Interviewer: The target is an ATP-binding protein from Mesorhizobium: MVQNVLVLLLGFPGVGKLTIARELGAALPARVIDNHWINNPILALLADDGLGKLPDAVWEQTAKVRQAILDTIATLCAPAANFIFTNSGIQEDARSLASYEQLKDASDRRRALFVPVRLLCDEDELVRRVTSPTRRDRLKSIDPEAARQRSRMASVLDPKHPNSLTVDVTAISVEEATEKIHEHVKGLVALSVSDTIVP

The starting nanobody, numbered sequentially, is: QVQLQESGGGLVQAGGSLRLSCAASGSTSSINGMGWYRQAPGKEREFVAAISRSGSAIYADSVKGRFTISRDNAKNTVYLQMNSLKPEDTAVYYCAVLLNSPPRLRYWGQGTQVTVSS

Computed backbone of the complex, before any changes:
């Protein structure tokens, strides 16, 4: 029985984070919280004002929304509930680290099992995925050259967390990646044997 | 900051018994679950058994009725009594613990070899 687990999927845009999150969410089960869903309440208010670059203050507001969601999870959600978050997670980016720490802290407050998962994909395959007709709608803000530069110039955040898993998804399907993550989560949960849990 | 030391592995004939021990040291006051995994050559590490602080145990189906897990909380030690051993039980056996207090981290031991001859 998988209970009280918070999974964080980290990976560059185009790697398939949300698709994997939805499949894993059906299997655990878990509630999926995509990073865009956190940002959109704030960003939607700015869509028609003509701003070219967004001030740092905008991102301070999205961080408050994230914190409100995490506070709700930590104190109001059912104790047994499972959650899956997605994030790009760029090693060289202070906001990525800050978001990671928010999630880790909320997991600690809830006494949850925190499971960060890094999804890696080779440069050429990532470029192929962002240009694929079947993926284009989910990757609207990503052009192939931006994906190539990110793969060359940055790394997926490596939290060095003892519970973490790294999965290279270059040559495996969404179903195979989901199964690897699910087995990893089940292995960690086995060490959380409940004294009184009945199926 | 938890260290785990397994002992008790060895060579045994099919049908025989072995008892594995694993002592935890270091920052042990928040240890939650203690358990055993195993890894046969060329296979992935698989769950064997786990036991809660209060003594509630769970077993993989392949070992139910043959293996018994127990723990001594005062010594921070977990035991695996393995009876009716089969050649399929041949593997490196790893002790694992999970901390109860945040952050809830898993630690592994170094492993101890169990070999069951036919």
């Amino acid at each position: 029985m998988v209970q009280n687990v918070l999974v964080l999927l980290l990976g560059f845009p185009g790697v398939g984070k949300l698709t994997i999150a939805r499949e894993l969410g059906a299997a655990l089960p878990a509630r999926v919280i995509d990073n865009h869903w956190i940002n959109n309440p704030i960003l939607a208010l700015l869509a028609d004002d003509g701003l070219g670059k967004l001030p740092d203050a905008v991102w301070e507001q999205t961080a408050k929304v994230r914190q409100a969601i995490l506070d709700t999870i930590a104190t109001l959600c059912a104790p047994a509930a499972n959650f899956i978050f997605t994030n790009s997670g760029i090693q060289e980016d202070a906001r990525s680290l800050a978001s990671y720490e928010q999630l880790k802290d909320a997991s600690d407050r809830r006494r949850a099992l925190f499971v960060p998962v890094r999804l890696l994909c080779d440069e050429d395959e990532l470029v192929r995925r962002v240009t694929s007709p079947t993926r284009r709608d989910r990757l609207k803000s990503i052009d192939p050259e931006a994906a190539r530069q990110r793969s060359r110039m940055a790394s997926v955040l490596d939290p060095k967390h003892p519970n973490s898993l790294t999965v290279d998804v270059t040559a495996i399907s969404v179903e195979e990646a989901t199964e690897k993550i699910h087995e990893h989560v089940k292995g960690l949960v086995a060490l959380s044997v409940s004294d009184t849990i009945v199926p | 900051q938890v260290q785990l030391q397994e002992s008790g592995g060895g060579l045994v004939q099919a049908g025989g018994s072995l008892r594995l021990s694993c002592a935890a040291s270091g920052s042990t006051s928040s240890i939650n679950g203690m358990g055993w995994y195993r890894q046969a050559p060329g296979k992935e590490r698989e769950f064997v058994a786990a036991i809660s602080r209060s003594g509630s145990a769970i077993y993989a189906d392949s070992v139910k009725g043959r293996f018994t897990i127990s723990r001594d909380n005062a010594k921070n030690t977990v035991y695996l009594q393995m009876n009716s051993l089969k050649p399929e039980d041949t593997a490196v056996y790893y002790c694992a613990v999970l901390l109860n207090s945040p952050p809830r981290l898993r630690y592994w031991g170094q492993g101890t070899q169990v070999t069951v001859s036919s």

Designer: Every structure and binding outcome here is a prediction, with no measured affinity behind it.

Interviewer: What does the first step, P103K+L105Y, do?

Designer: Predicted affinity is higher, so this becomes the parent, the design that further mutations build on. In CDR3, P103 only grazes target D108, whereas lysine forms a salt bridge with it, despite the like charge of target K104 nearby. Y105 keeps leucine's contact with target P162 and adds H161. Either mutation could account for the gain.

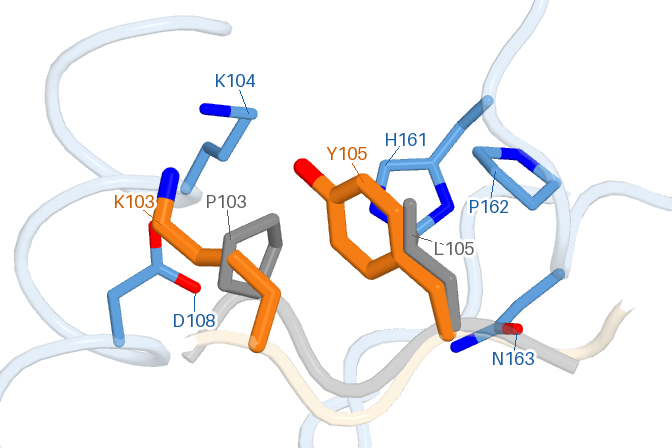
P103K+L105Y near target K104, D108, H161 and P162, with old side chains gray, new ones orange and target residues blue. Dashes in these pictures mark polar contacts in a single prediction; some don't hold up in repeat predictions, and the text doesn't count them.

Interviewer: How about N32H+I58V+L98V+Y105V?

Designer: By the model, it is far less likely to bind, with no reliable placement. In the parent, N32 hydrogen-bonds to target S194, I58 touches target A190, and L98 lies against target L113, L191 and S192. Three side chains shrink to valine, which may leave gaps, but no single mutation can be blamed.

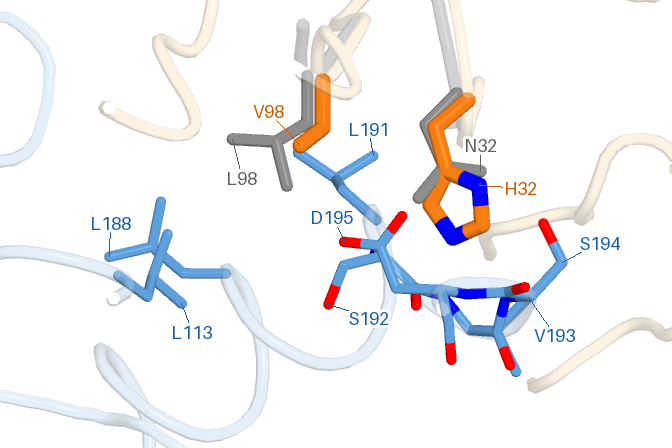
N32H and L98V, overlaid on the parent's pose, near target L113, L191, S192 and S194.

Interviewer: And G33I+V97I+Y105L+R106I?

Designer: Predicted affinity is much lower, and the binding geometry is uncertain. The parent's G33 and R106 make backbone hydrogen bonds to target L191 and N163, respectively. Isoleucine branches close to the backbone and might crowd either bond, though the other two mutations cloud that reading.

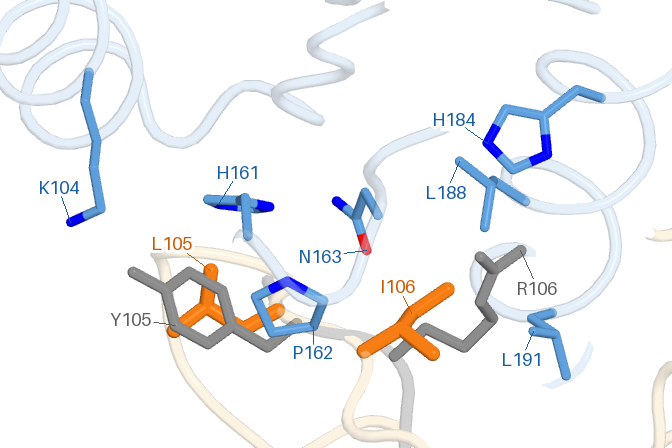
R106I and Y105L beside target H161, P162, N163 and L188.

Interviewer: What comes of L98I+P102E+K103P+Y105L?

Designer: Predicted affinity is much higher, making this the new parent. I98 keeps target L191 and S192 but trades L113 for L188, plausibly a better fit against those helical leucines. E102 reaches target R111, a suitable partner for an acid, where proline had no stable contact. The other two mutations restore the starting residues, giving up the bridge to target D108 and the H161 contact. That points to L98I and P102E, without separating them.

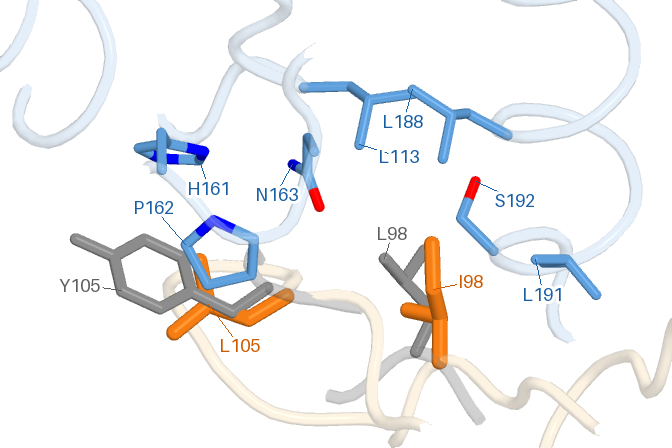
L98I and Y105L among target L113, P162, L188, L191 and S192.

Interviewer: Where does I58L+E102D lead?

Designer: To a design far less likely to bind, by the model, which cannot place it with confidence. The parent's I58, in CDR2, rests against target K186, and E102 against target R111. Leucine branches differently and aspartate is shorter, so shape or reach may matter even when the chemistry is preserved.

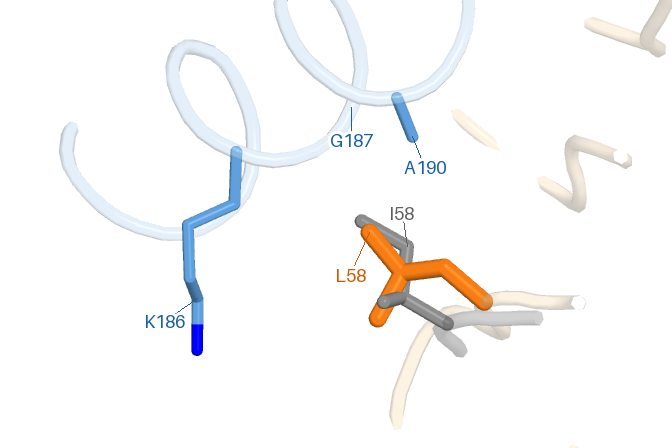
I58L next to target K186, G187 and A190.

Interviewer: What about I98T+R104K?

Designer: Predicted affinity is far lower, and no dependable complex emerges. Threonine puts a hydroxyl where I98 meets target L188 and L191. Binder R104 hydrogen-bonds to the backbone of target R111 and leans on L113; lysine keeps the charge but lacks arginine's flat, multi-donor tip. Either change could be costly.

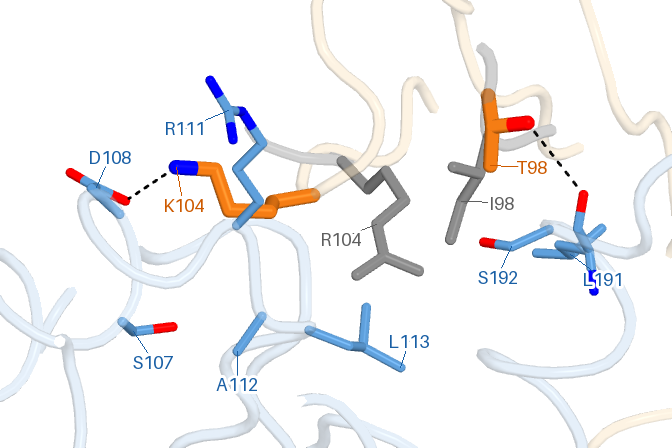
R104K and I98T near target R111, L113, L191 and S192.

Interviewer: And R106P alone?

Designer: The model makes it much less likely to bind and leaves its position unresolved. R106 hydrogen-bonds to the backbone of target P162 and S164, while its own backbone bonds to target N163. Proline has no backbone NH and restricts the chain, which probably disrupts that pairing.

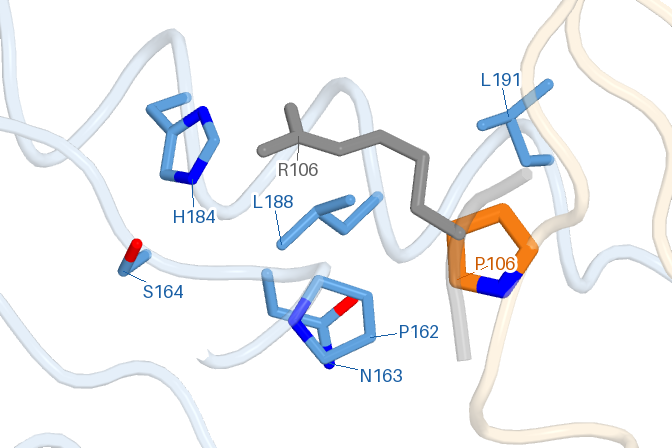
R106P beside target P162, N163, S164 and L188.

Interviewer: How does N32H+R104Y fare?

Designer: Its predicted affinity is much lower, without a trustworthy binding mode. N32, in CDR1, hydrogen-bonds to the backbone of target S192, as binder R104 does to that of target R111. Rigid rings may not reproduce those bonds, though neither mutation is isolated.

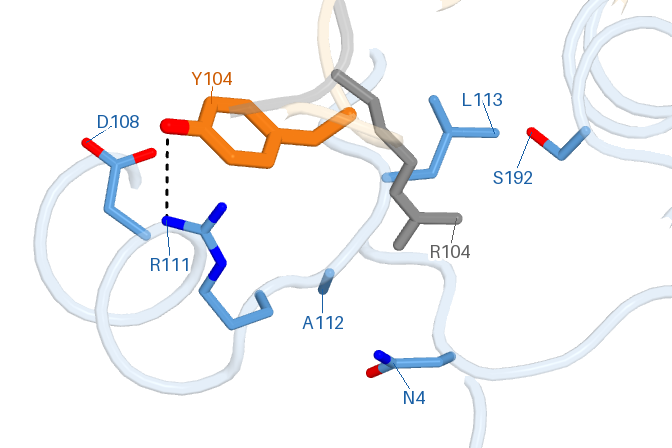
R104Y near target D108, R111, L113 and S192.

Interviewer: What happens with L99S?

Designer: Predicted affinity is far lower. Neither residue makes a lasting target contact, and elsewhere the changes are mixed: E102 gains a salt bridge with target R111, while A50 loses target L191. The contacts don't explain the drop. Perhaps leucine supports the shape of CDR3.

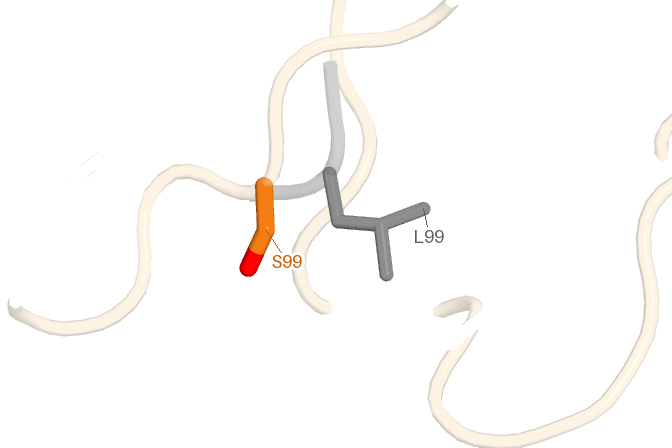
L99S, with no target residue close enough to draw.

Interviewer: And I58N+N100G+P103L+R106F?

Designer: That is far less likely to bind, by the model, and its docking is unsettled. The parent's N100 and P103 have little target contact, but replacing them could loosen the loop. The mutations also replace I58, against target K186, and R106, against target P162 and L188, so the cause stays open.

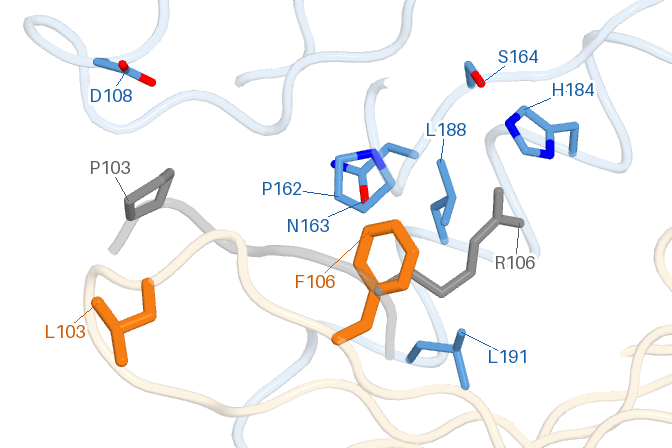
R106F and P103L, superimposed on the parent's pose, near target D108, P162, N163 and L188.

Interviewer: What does R106L do?

Designer: Predicted affinity is higher, and this becomes the parent. Leucine gives up arginine's hydrogen bonds to target P162 and S164, but keeps the backbone bond to N163 and the contact with L188. In the binder framework, Y37 gains a hydrogen bond to target H184, and E46 a salt bridge with target K180. A compact nonpolar side chain may let the framework settle better against that helix.

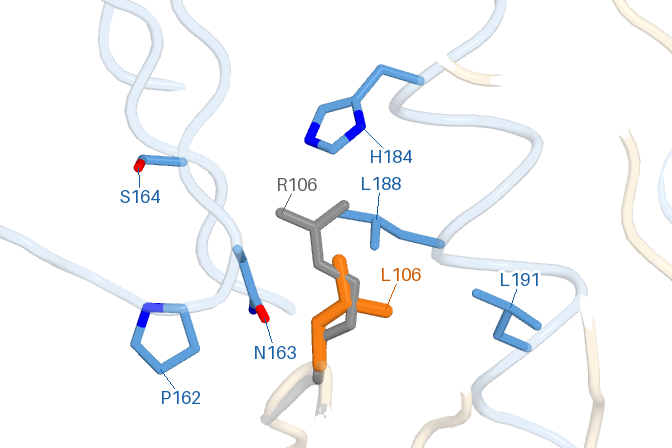
R106L among target P162, N163, S164, H184 and L188.

Interviewer: How about I58D+L105R?

Designer: By the model, binding is much less likely. D58 touches target A190 instead of K186, and R105 still meets target P162. Binder E46 loses its bridge to target K180, although E102 gains one to target R111. Putting charges on two nonpolar contacts may be the cost.

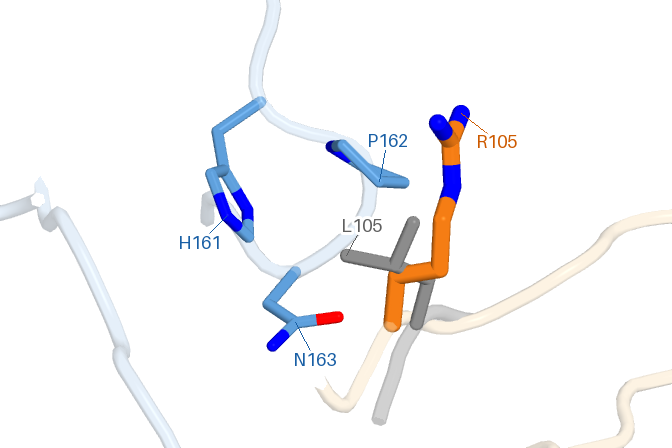
L105R beside target H161, P162 and N163.

Interviewer: And N32I?

Designer: Predicted affinity is essentially unchanged, so the parent stays. Isoleucine loses the hydrogen bond to target S192 but still touches S192 and S194. That bond appears dispensable, at least with a nonpolar contact in its place.

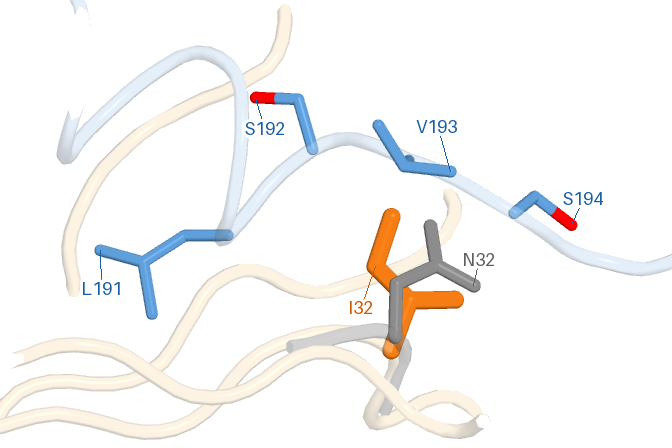
N32I near target S192, V193 and S194.

Interviewer: What is the outcome of G35T+L106F?

Designer: Much lower predicted affinity, with no convincing arrangement of the two proteins. The parent's G35 just brushes target L191, so threonine may lack room. Phenylalanine may likewise be too bulky where L106 meets target L188.

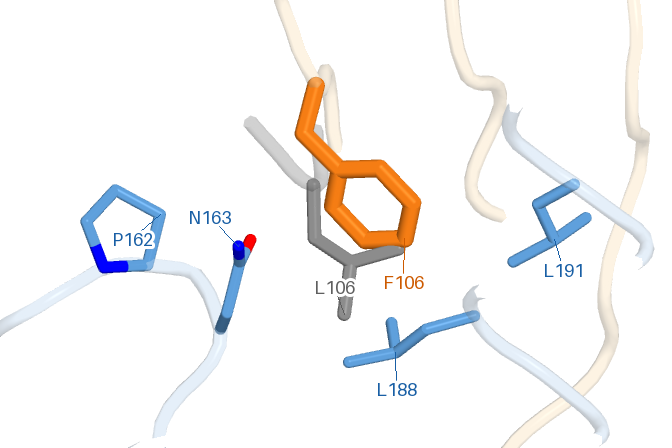
L106F, overlaid on the parent's pose, near target P162, N163, L188 and L191.

Interviewer: And G35P+R53N+I98W+L106K?

Designer: It is far less likely to bind, by the model, which offers no secure placement. The parent's R53 has no persistent target contact. Proline could distort the backbone at 35, tryptophan could crowd target L191, and lysine brings charge beside target L188. These effects can't be separated.

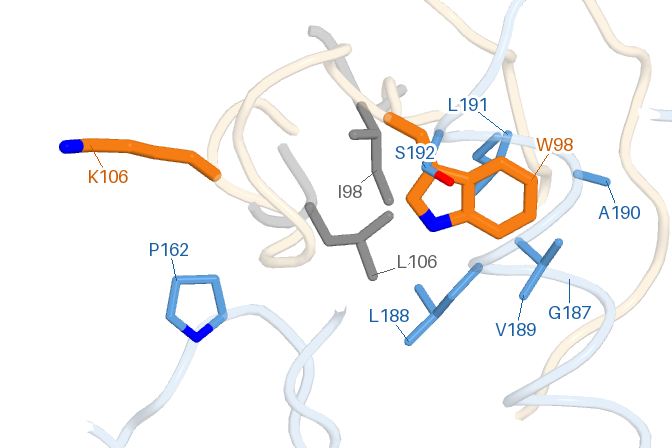
I98W and L106K, superimposed on the parent's pose, near target P162, L188, L191 and S192.

Interviewer: What about N32D+R53K+I98Y+L106F?

Designer: Predicted affinity is much lower, and the binder shifts. D32 sits near the like charge of target D195, though K53 gains a backbone hydrogen bond to that residue. Y98 and F106 both touch target L191 and S192 but lose L188, and binder G33 loses its backbone bond to target L191. The two rings may push the binder out of register.

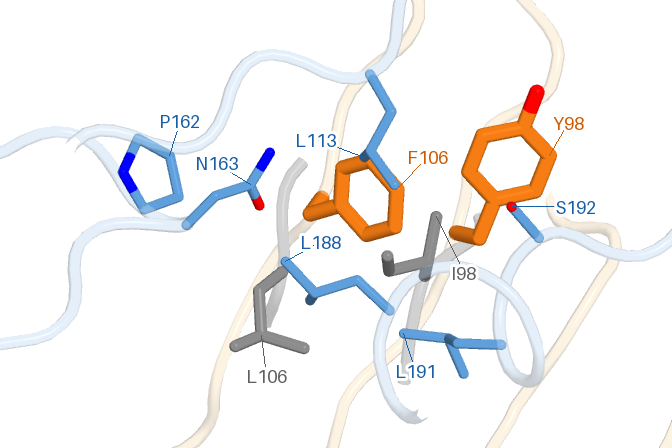
L106F and I98Y among target L113, N163, L188, L191 and S192.

Interviewer: And S54E?

Designer: Predicted affinity stays about level, and the mutation isn't kept. S54 only skims target I197, and glutamate finds no consistent partner, so this CDR2 position seems to contribute little.

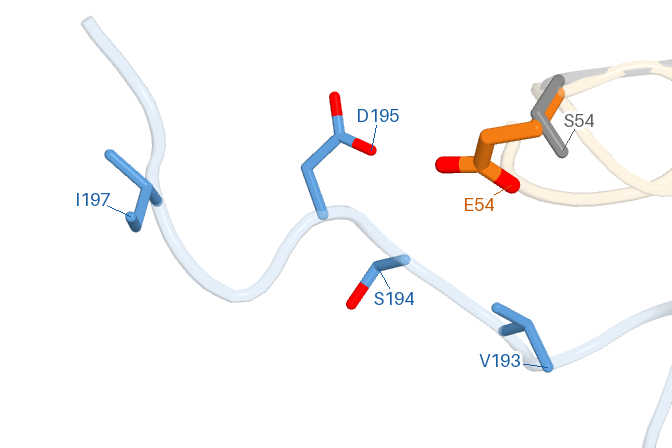
S54E near target V193, S194, D195 and I197.

Interviewer: Which design comes out best overall?

Designer: The one carrying L98I+P102E+R106L, with a confidently modelled interface and much higher predicted affinity than the start: QVQLQESGGGLVQAGGSLRLSCAASGSTSSINGMGWYRQAPGKEREFVAAISRSGSAIYADSVKGRFTISRDNAKNTVYLQMNSLKPEDTAVYYCAVILNSEPRLLYWGQGTQVTVSS

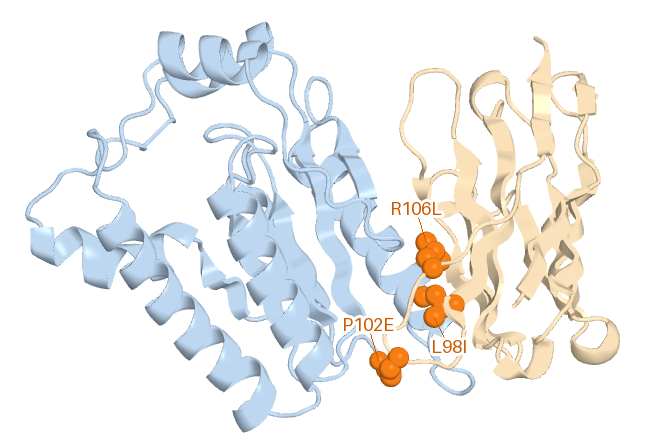
The final complex, with the target pale blue, the binder pale orange and side chains that differ from the start as orange spheres.

Interviewer: What does this target want from a binder?

Designer: The predictions favor medium-sized aliphatic side chains against target L188 and L191, supplied by binder I98 and L106. They favor backbone hydrogen bonds from binder G33 to target L191, and from binder 104 and 106 to target N163. Near target R111, they prefer glutamate at 102 and arginine at 104, though the evidence comes from combined mutations. Binder I58 and L105 add nonpolar contacts, while framework Y37 and E46 meet target H184 and K180.

They disfavor proline at binder 106 and serine at 99, each on its own. Less certainly, they argue against aromatic rings at 98 or 106, replacing I58, and enlarging the glycines at 33 and 35. Isoleucine at 32 and glutamate at 54 are tolerated, with no predicted gain.